Substitutions in a minibinder against a DUF2790 domain-containing protein

The target is a DUF2790 domain-containing protein from Oxalobacteraceae.

Target sequence: MRRILLTGVLAMAVGGVWASSPEAWQALYNQTAQACLKKSVLKDARIVDGPVVFNNAIVYRIKGIQPQGNGQVSSAYCLHPYPDGSPEVAESTRKR

Starting binder sequence: SNGMEYTFFRYQDSDGNVNVVLLVDKDGDFYAVQFEAPPDDPDAARRDFEAILNDPNLSDFQKEVARAAFEEFLEAVEEAKQ

Here is the predicted structure of the unmutated complex.
């Protein structure tokens, strides 16, 4: 299955698609979110967006405090594969 | 696509498929696009991309996000061949 473009409309659709998920799905969201937070290097990190669910991965947006700075708030994204795999945290990139 | 800021992930899933997920946060809106294809049939992702470009319900910006994702996907396919 190929995943086609997600938008601000899709963020609303994600909410609609996942309404009333079973307890097993809630456990998966909790587990992947906690793994993402543990992988992040940001201090006091928290999930601020997500889950955004693809066929084989879940994405969260994380905010926290840069550990080597003057207390600046920063954000990052985390992708967690499922059912197996380890999370990856990434920062923004600018492409030309 | 000039100066668009995004985050992306490249990974191979448990089926061996190449995946790229690209994310854009613009004006409080969250955009995400995934391309996925078997390593021996990268054209599957190109067909998906062409369908996006031809969809009249999608904005120019949504298509720009998809183009950035497809370009990263093509690079991921080349890297997977090494």
């Amino acid at each position: 299955m190929r995943r086609i473009l997600l938008t601000g409309v899709l963020a609303m659709a994600v909410g609609g698609v996942w309404a009333s998920s079973p307890e097993a799905w809630q456990a998966l969201y909790n587990q992947t979110a906690q793994a993402c937070l543990k992988k992040s290097v940001l201090k006091d990190a928290r999930i601020v967006d997500g889950p955004v669910v693809f066929n084989n991965a879940i994405v969260y947006r994380i905010k926290g405090i840069q550990p080597q700075g003057n207390g600046q708030v920063s954000s990052a994204y985390c992708l967690h594969p499922y059912p197996d795999g380890s999370p990856e945290v990434a920062e923004s990139t600018r492409k030309r | 696509s000039n100066g668009m800021e995004y985050t992306f992930f490249r990974y191979q899933d448990s089926d061996g498929n190449v995946n790229v997920v690209l994310l854009v946060d613009k004006d409080g809106d969250f955009y995400a696009v995934q391309f996925e294809a078997p390593p021996d049939d990268p054209d599957a992702a190109r067909r998906d991309f062409e369908a996006i470009l031809n969809d009249p319900n999608l904005s120019d910006f949504q298509k720009e996000v998809a183009r950035a994702a497809f370009e990263e996907f093509l690079e991921a396919v080349e890297e997977a061949k090494q």

All structures and binding effects here are computed estimates, and none has been tested in the lab.

1. Is there any binding penalty from Q62->E? Prediction: none, and no bonus either. In the binder's second helix, Q62 has no steady target contact, while glutamate rests against target I4. Elsewhere, binder A32 loses its backbone hydrogen bond to target L6. The starting design remains the template, the best design so far, on which each round builds.

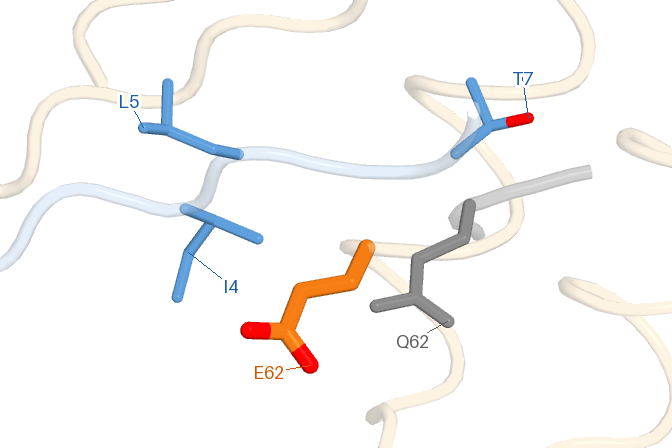
Q62->E near target I4, L5 and T7, with the old side chain gray, the new one orange and target residues blue. In every panel, a dashed line is a polar contact in that particular model; the description keeps to bonds found in a majority of the models.

2. Does the T7->V + E36->R variant outperform the template at binding? Prediction: no, they perform alike. On the binder's first strand, valine keeps threonine's contact with target Y77 but loses target A90 and E91 and, lacking a hydroxyl, the hydrogen bond to the target S92 backbone. Third-strand position 36 only grazes target N55 and N56 with either charge. The binder shifts, and new contacts from its M4 and E5 may compensate. Neither substitution is kept.

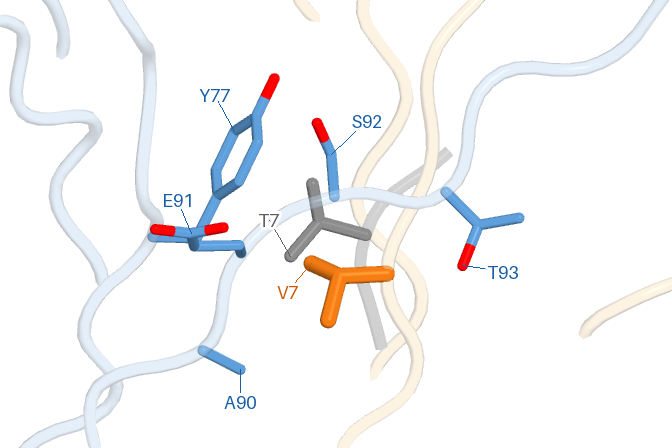
T7->V with target Y77, A90, E91 and S92.

3. Can the Y11->W + A44->G variant out-bind the template? Prediction: yes, it can. First-strand Y11 hydrogen-bonds to target N56 and touches target L79. Tryptophan gives up N56 and lies against target A57 and L79, plausibly a better use of this nonpolar patch. Binder position 44, in the first helix, makes no steady target contact either way, though its contribution cannot be separated out. Both substitutions enter the template.

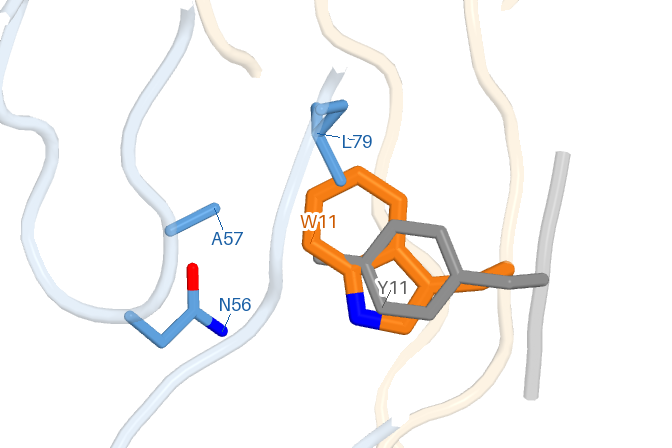
Y11->W with target N56, A57 and L79.

4. Would you expect F30->L to destabilise the complex? Prediction: no, the complex is likely stabilised. On the binder's third strand, F30 touches target V52 and Y77 and forms backbone hydrogen bonds with target R2 and I4. Leucine retains only Y77, so the contacts alone do not explain the gain. Perhaps a smaller hydrophobic side chain fits more comfortably. L30 is carried forward.

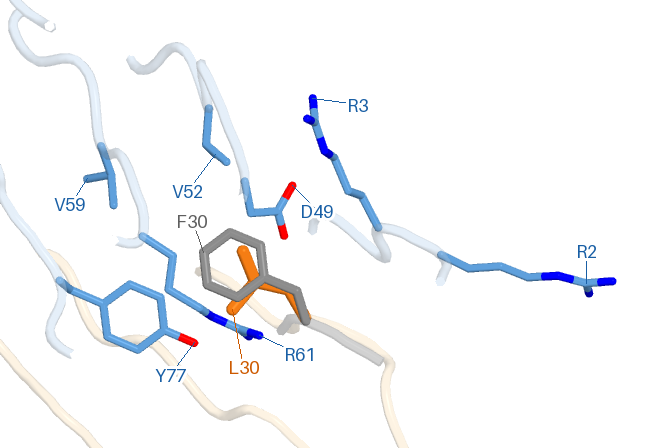
F30->L with target R2, V52 and Y77.

5. Is L58->Y a favourable change for binding? Prediction: neutral, neither favourable nor harmful. L58 sits in a binder loop with no lasting target contact. Tyrosine reaches target L6, but the extra contact brings no modelled advantage, and the template keeps leucine.

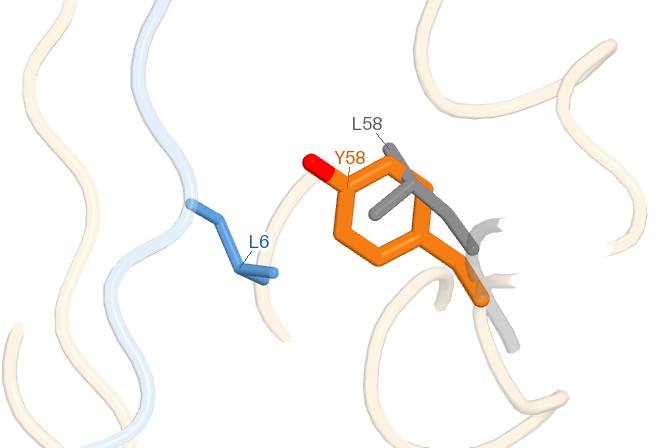
L58->Y beside target L6.

6. Does F9->N carry a binding penalty? Prediction: yes, a large one. From the binder's first strand, F9 nestles among target Y77, C78, L79, E88, V89 and A90. With asparagine, the binder cannot be placed reliably on the target. A small polar amide probably cannot replace the broad ring against these strands, and F9 stays.

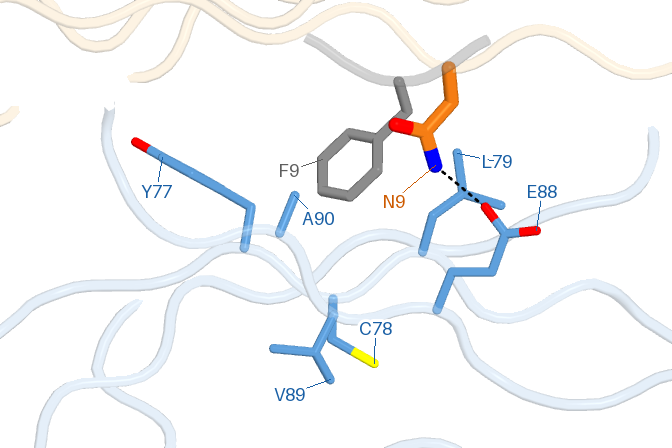
F9->N with target Y77, C78, L79, E88, V89 and A90.

7. Does F9->H + E72->A bind better than the template? Prediction: no, it underperforms by a wide margin. Histidine touches target L79 and hydrogen-bonds to target E88, but loses the rest of phenylalanine's patch. Binder position 72, in the second helix, has no steady target contact before or after. Lost hydrophobic packing would fit round 6, although this pair isolates neither substitution. Both are dropped.

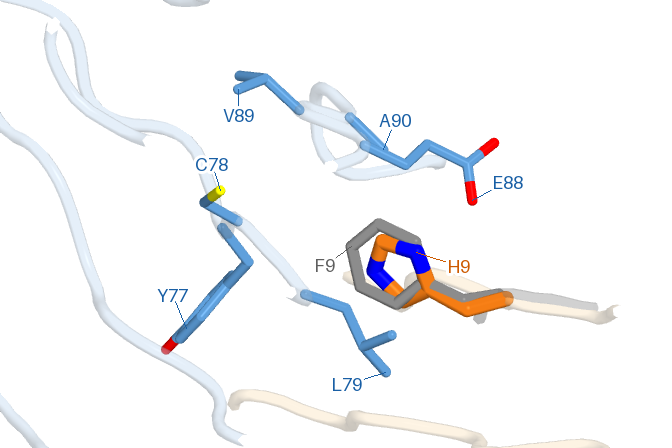
F9->H with target Y77, L79, E88 and A90.

8. Can A32->I + I52->V out-bind the template? Prediction: no, it falls far short. Third-strand A32 touches target F54, and isoleucine adds target L5 and V52, plus a backbone hydrogen bond to target I4. Binder position 52, in the first helix, has no steady target contact in either form. Added contacts do not explain the loss, though crowding at position 32 might. The template is unchanged.

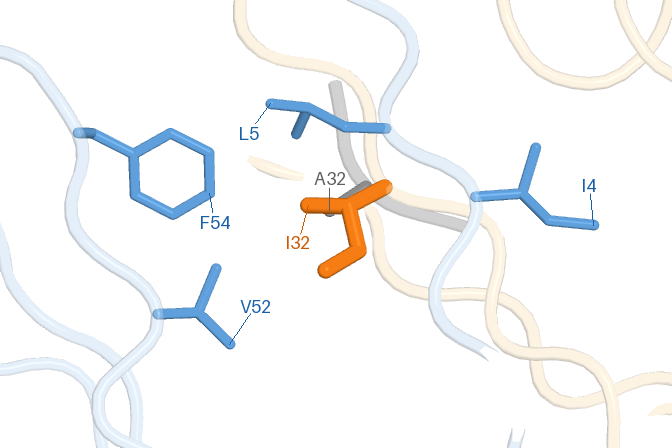
A32->I with target I4, L5, V52 and F54.

9. Would you expect V65->K to destabilise the complex? Prediction: yes, and likely by a lot. Neither residue at this second-helix position holds a target contact, so the interface offers no direct explanation. Lysine may put a charge where the binder's own fold needs nonpolar packing. Valine is retained.

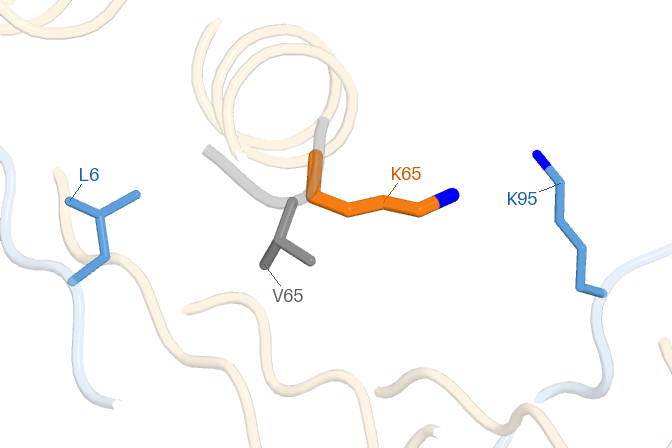
V65->K with target L6 and K95.

10. Could Q34->L be a favourable change for binding? Prediction: no, it is unfavourable. On the binder's third strand, Q34 both leans on target F54 and hydrogen-bonds to target N56. Leucine can only do the first job, and binder A32 also loses touch with F54. The polar tip appears to matter, and Q34 stays.

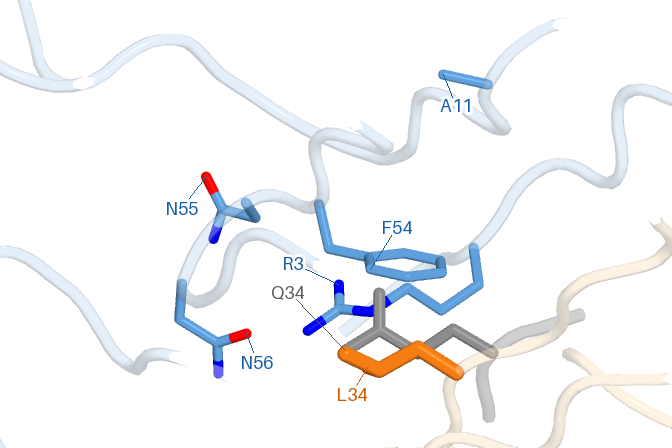
Q34->L with target F54, N55 and N56.

11. Any binding penalty from D13->L? Prediction: yes, there is a penalty. First-strand D13 accepts a hydrogen bond from target N56, which leucine merely brushes. A new salt bridge between binder D29 and target R2 apparently does not make up for it. As in round 10, this target loop seems to prefer a polar partner, and the substitution is dropped.

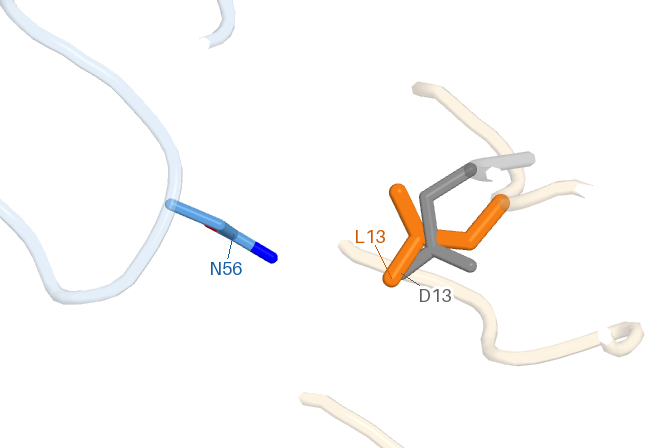
D13->L beside target N56.

12. Does I52->V alone outperform the template at binding? Prediction: no, they perform alike. Isoleucine makes no steady target contact from the binder's first helix, and valine only skims target V9. The template keeps I52, but the tie points to A32->I as the likely cause of the large loss in round 8.

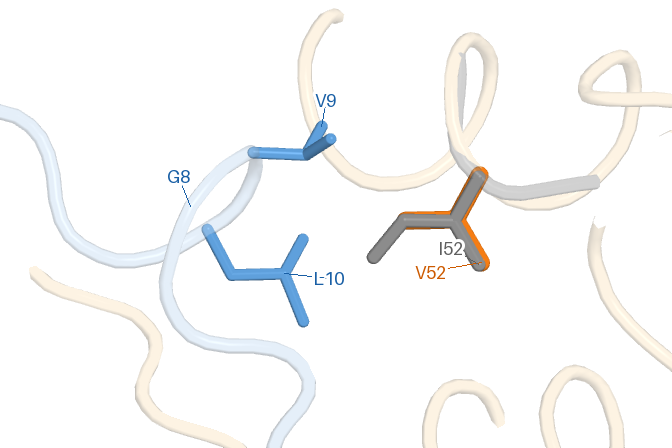
I52->V with target G8, V9 and L10.

13. Can M4->F + Y6->H out-bind the template? Prediction: no, it ties. Early in the binder's first strand, M4 and Y6 lightly touch the target's C-terminal stretch. F4 makes a backbone hydrogen bond with target K95, H6 hydrogen-bonds to target T93, and both rest against K95. These closer contacts yield no computed gain, so neither substitution is kept.

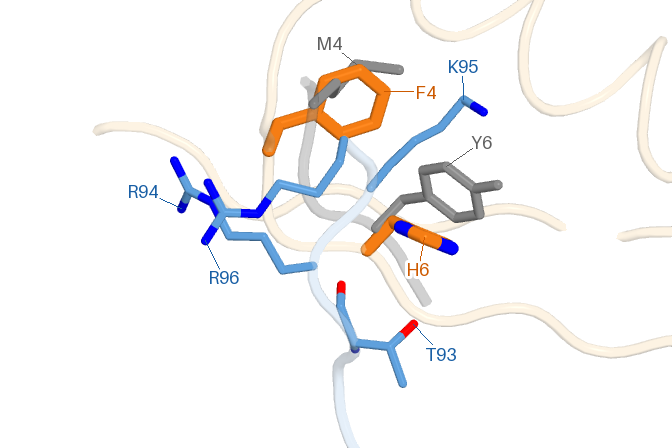
M4->F + Y6->H with target T93, R94, K95 and R96.

14. Should we expect W11->Q to destabilise the complex? Prediction: yes, it is likely much less stable. Glutamine trades tryptophan's packing against target A57 and L79 for a hydrogen bond to target E88, while binder D13 and N19 lose their bonds to target N56. With tyrosine or tryptophan those bonds are present, suggesting that a large ring also steadies its neighbours. W11 remains.

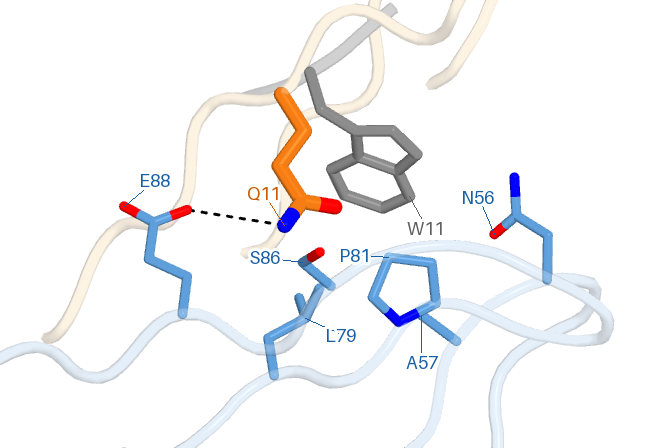
W11->Q with target N56, A57, L79 and E88.

15. Is L30->K favourable for binding? Prediction: no, it is unfavourable. Lysine gives up leucine's contact with target Y77 and scarcely reaches target D49. Binder D25 also loses its salt bridge to target R61. A weak approach to an opposite charge seems a poor exchange for hydrophobic packing, and the template keeps L30.

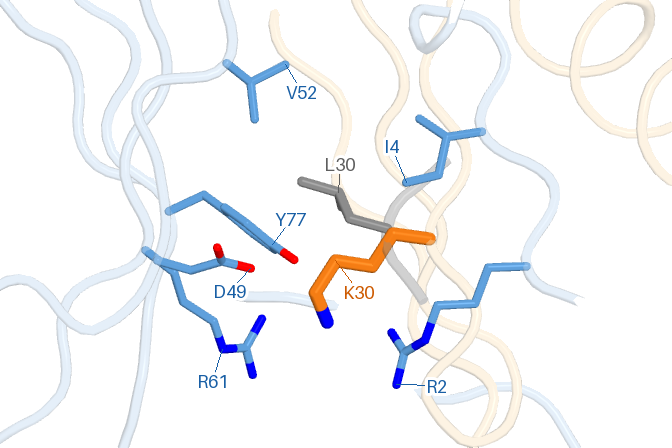
L30->K with target D49, R61 and Y77.

16. Is there a binding penalty from N19->S? Prediction: none, but no bonus either. On the binder's second strand, both asparagine and serine hydrogen-bond to target N56, so the smaller hydroxyl seems able to do the amide's job. N19 stays in the template.

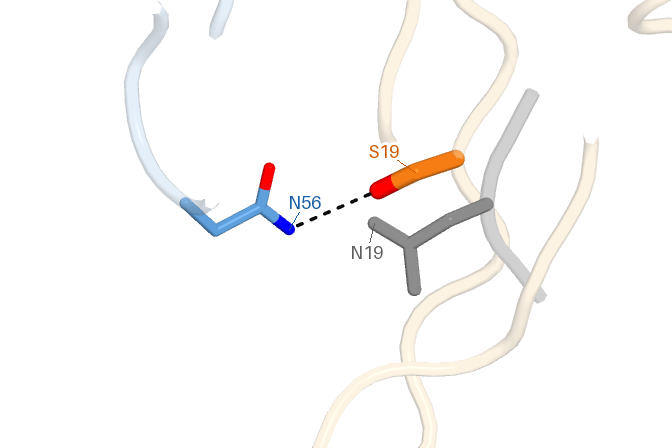
N19->S beside target N56.

17. Does F8->E + V21->F outperform the template at binding? Prediction: no, it underperforms badly. Second-strand V21 sits against target F54 and L79. Phenylalanine adds target V59, but binder L23, Q34 and D13 lose contacts with target V59, F54 and N56, respectively. First-strand position 8 has no steady target contact either way. The ring may crowd its neighbours, or the glutamate may unsettle the fold. Both are discarded.

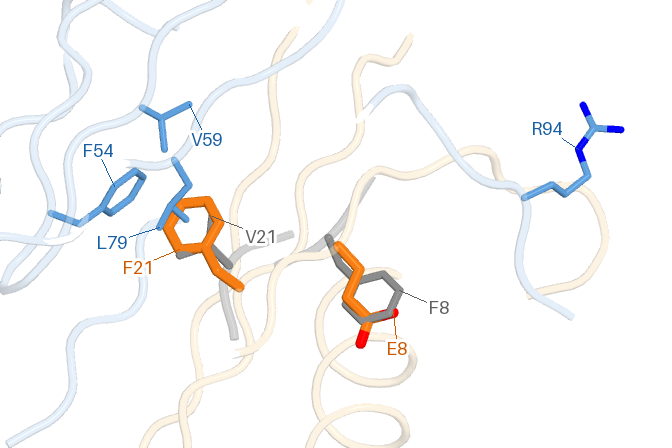
F8->E + V21->F with target F54, V59, L79 and R94.

18. Can L30->Y out-bind the template? Prediction: no, it falls far short. Tyrosine keeps leucine's contact with target Y77 and adds target R3 and a backbone hydrogen bond to target I4, none of which explains the drop. With phenylalanine and lysine also trailing leucine, this position appears to suit a moderately sized, nonaromatic hydrophobic residue. Leucine stays.

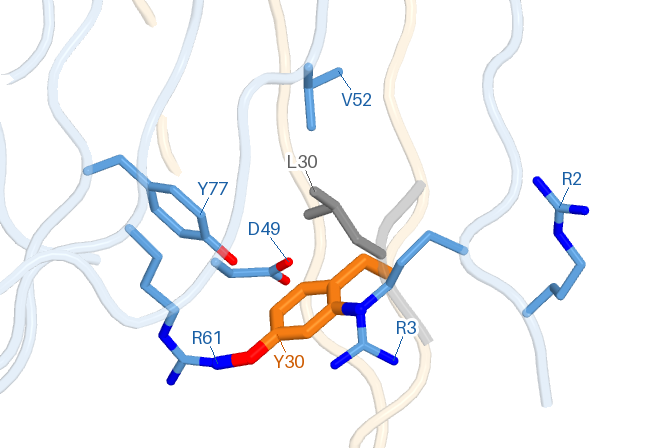
L30->Y with target R3, V52 and Y77.

19. Would you expect A66->W to destabilise the complex? Prediction: no, the complex is likely stabilised. In the binder's second helix, alanine makes no steady target contact, whereas tryptophan reaches target T7. Binder M4, E5 and D25 also gain hydrogen bonds to target R96, T93 and Y77, respectively. The large ring may help hold the target's N-terminal segment. W66 joins the template.

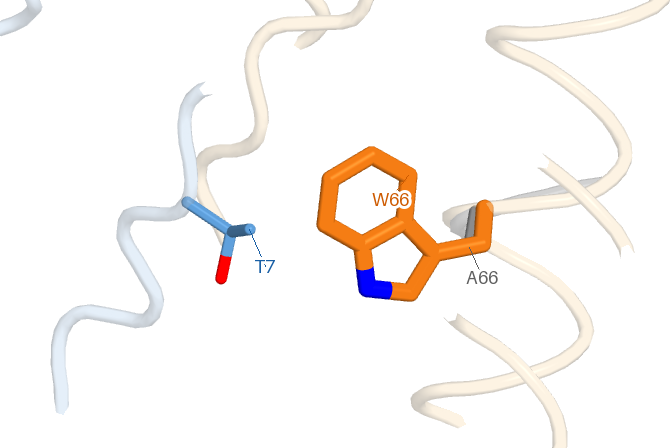
A66->W beside target T7.

The best design overall carries Y11->W + F30->L + A44->G + A66->W. Its interface is confidently modelled, and it is predicted to bind far better than the start.

Final binder sequence: SNGMEYTFFRWQDSDGNVNVVLLVDKDGDLYAVQFEAPPDDPDGARRDFEAILNDPNLSDFQKEVWRAAFEEFLEAVEEAKQ

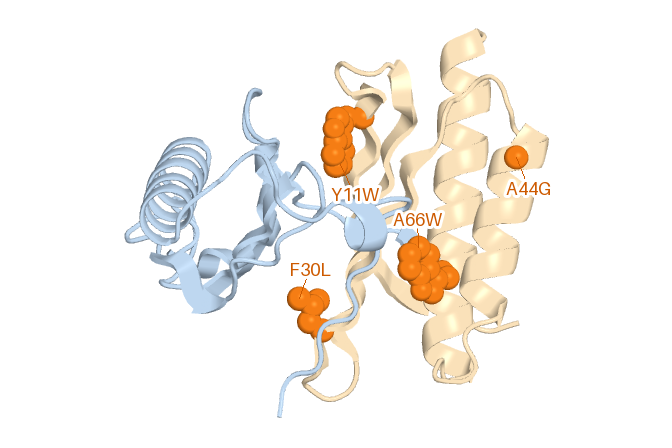
The final complex, with the target pale blue, the binder pale orange and side chains that differ from the start as orange spheres.

For this target, the predictions favour a hydrophobic sheet face laid over target F54, Y77 and L79. On the binder, that means phenylalanine at 9, a large aromatic at 11, leucine at 30, and probably small residues at 21 and 32. Beside that patch, they favour polar side chains at binder 13, 19 and 34 that can hydrogen-bond to target N56, along with tryptophan at binder 66 reaching target T7.

The models argue against polar replacements at binder 9 or 11, leucine at 13 or 34, aromatics at 30, lysine at 30 or 65, and probably extra bulk at 32. Added contacts alone are a poor guide: predicted binding seems to depend more on each side chain having the size and polarity its spot calls for.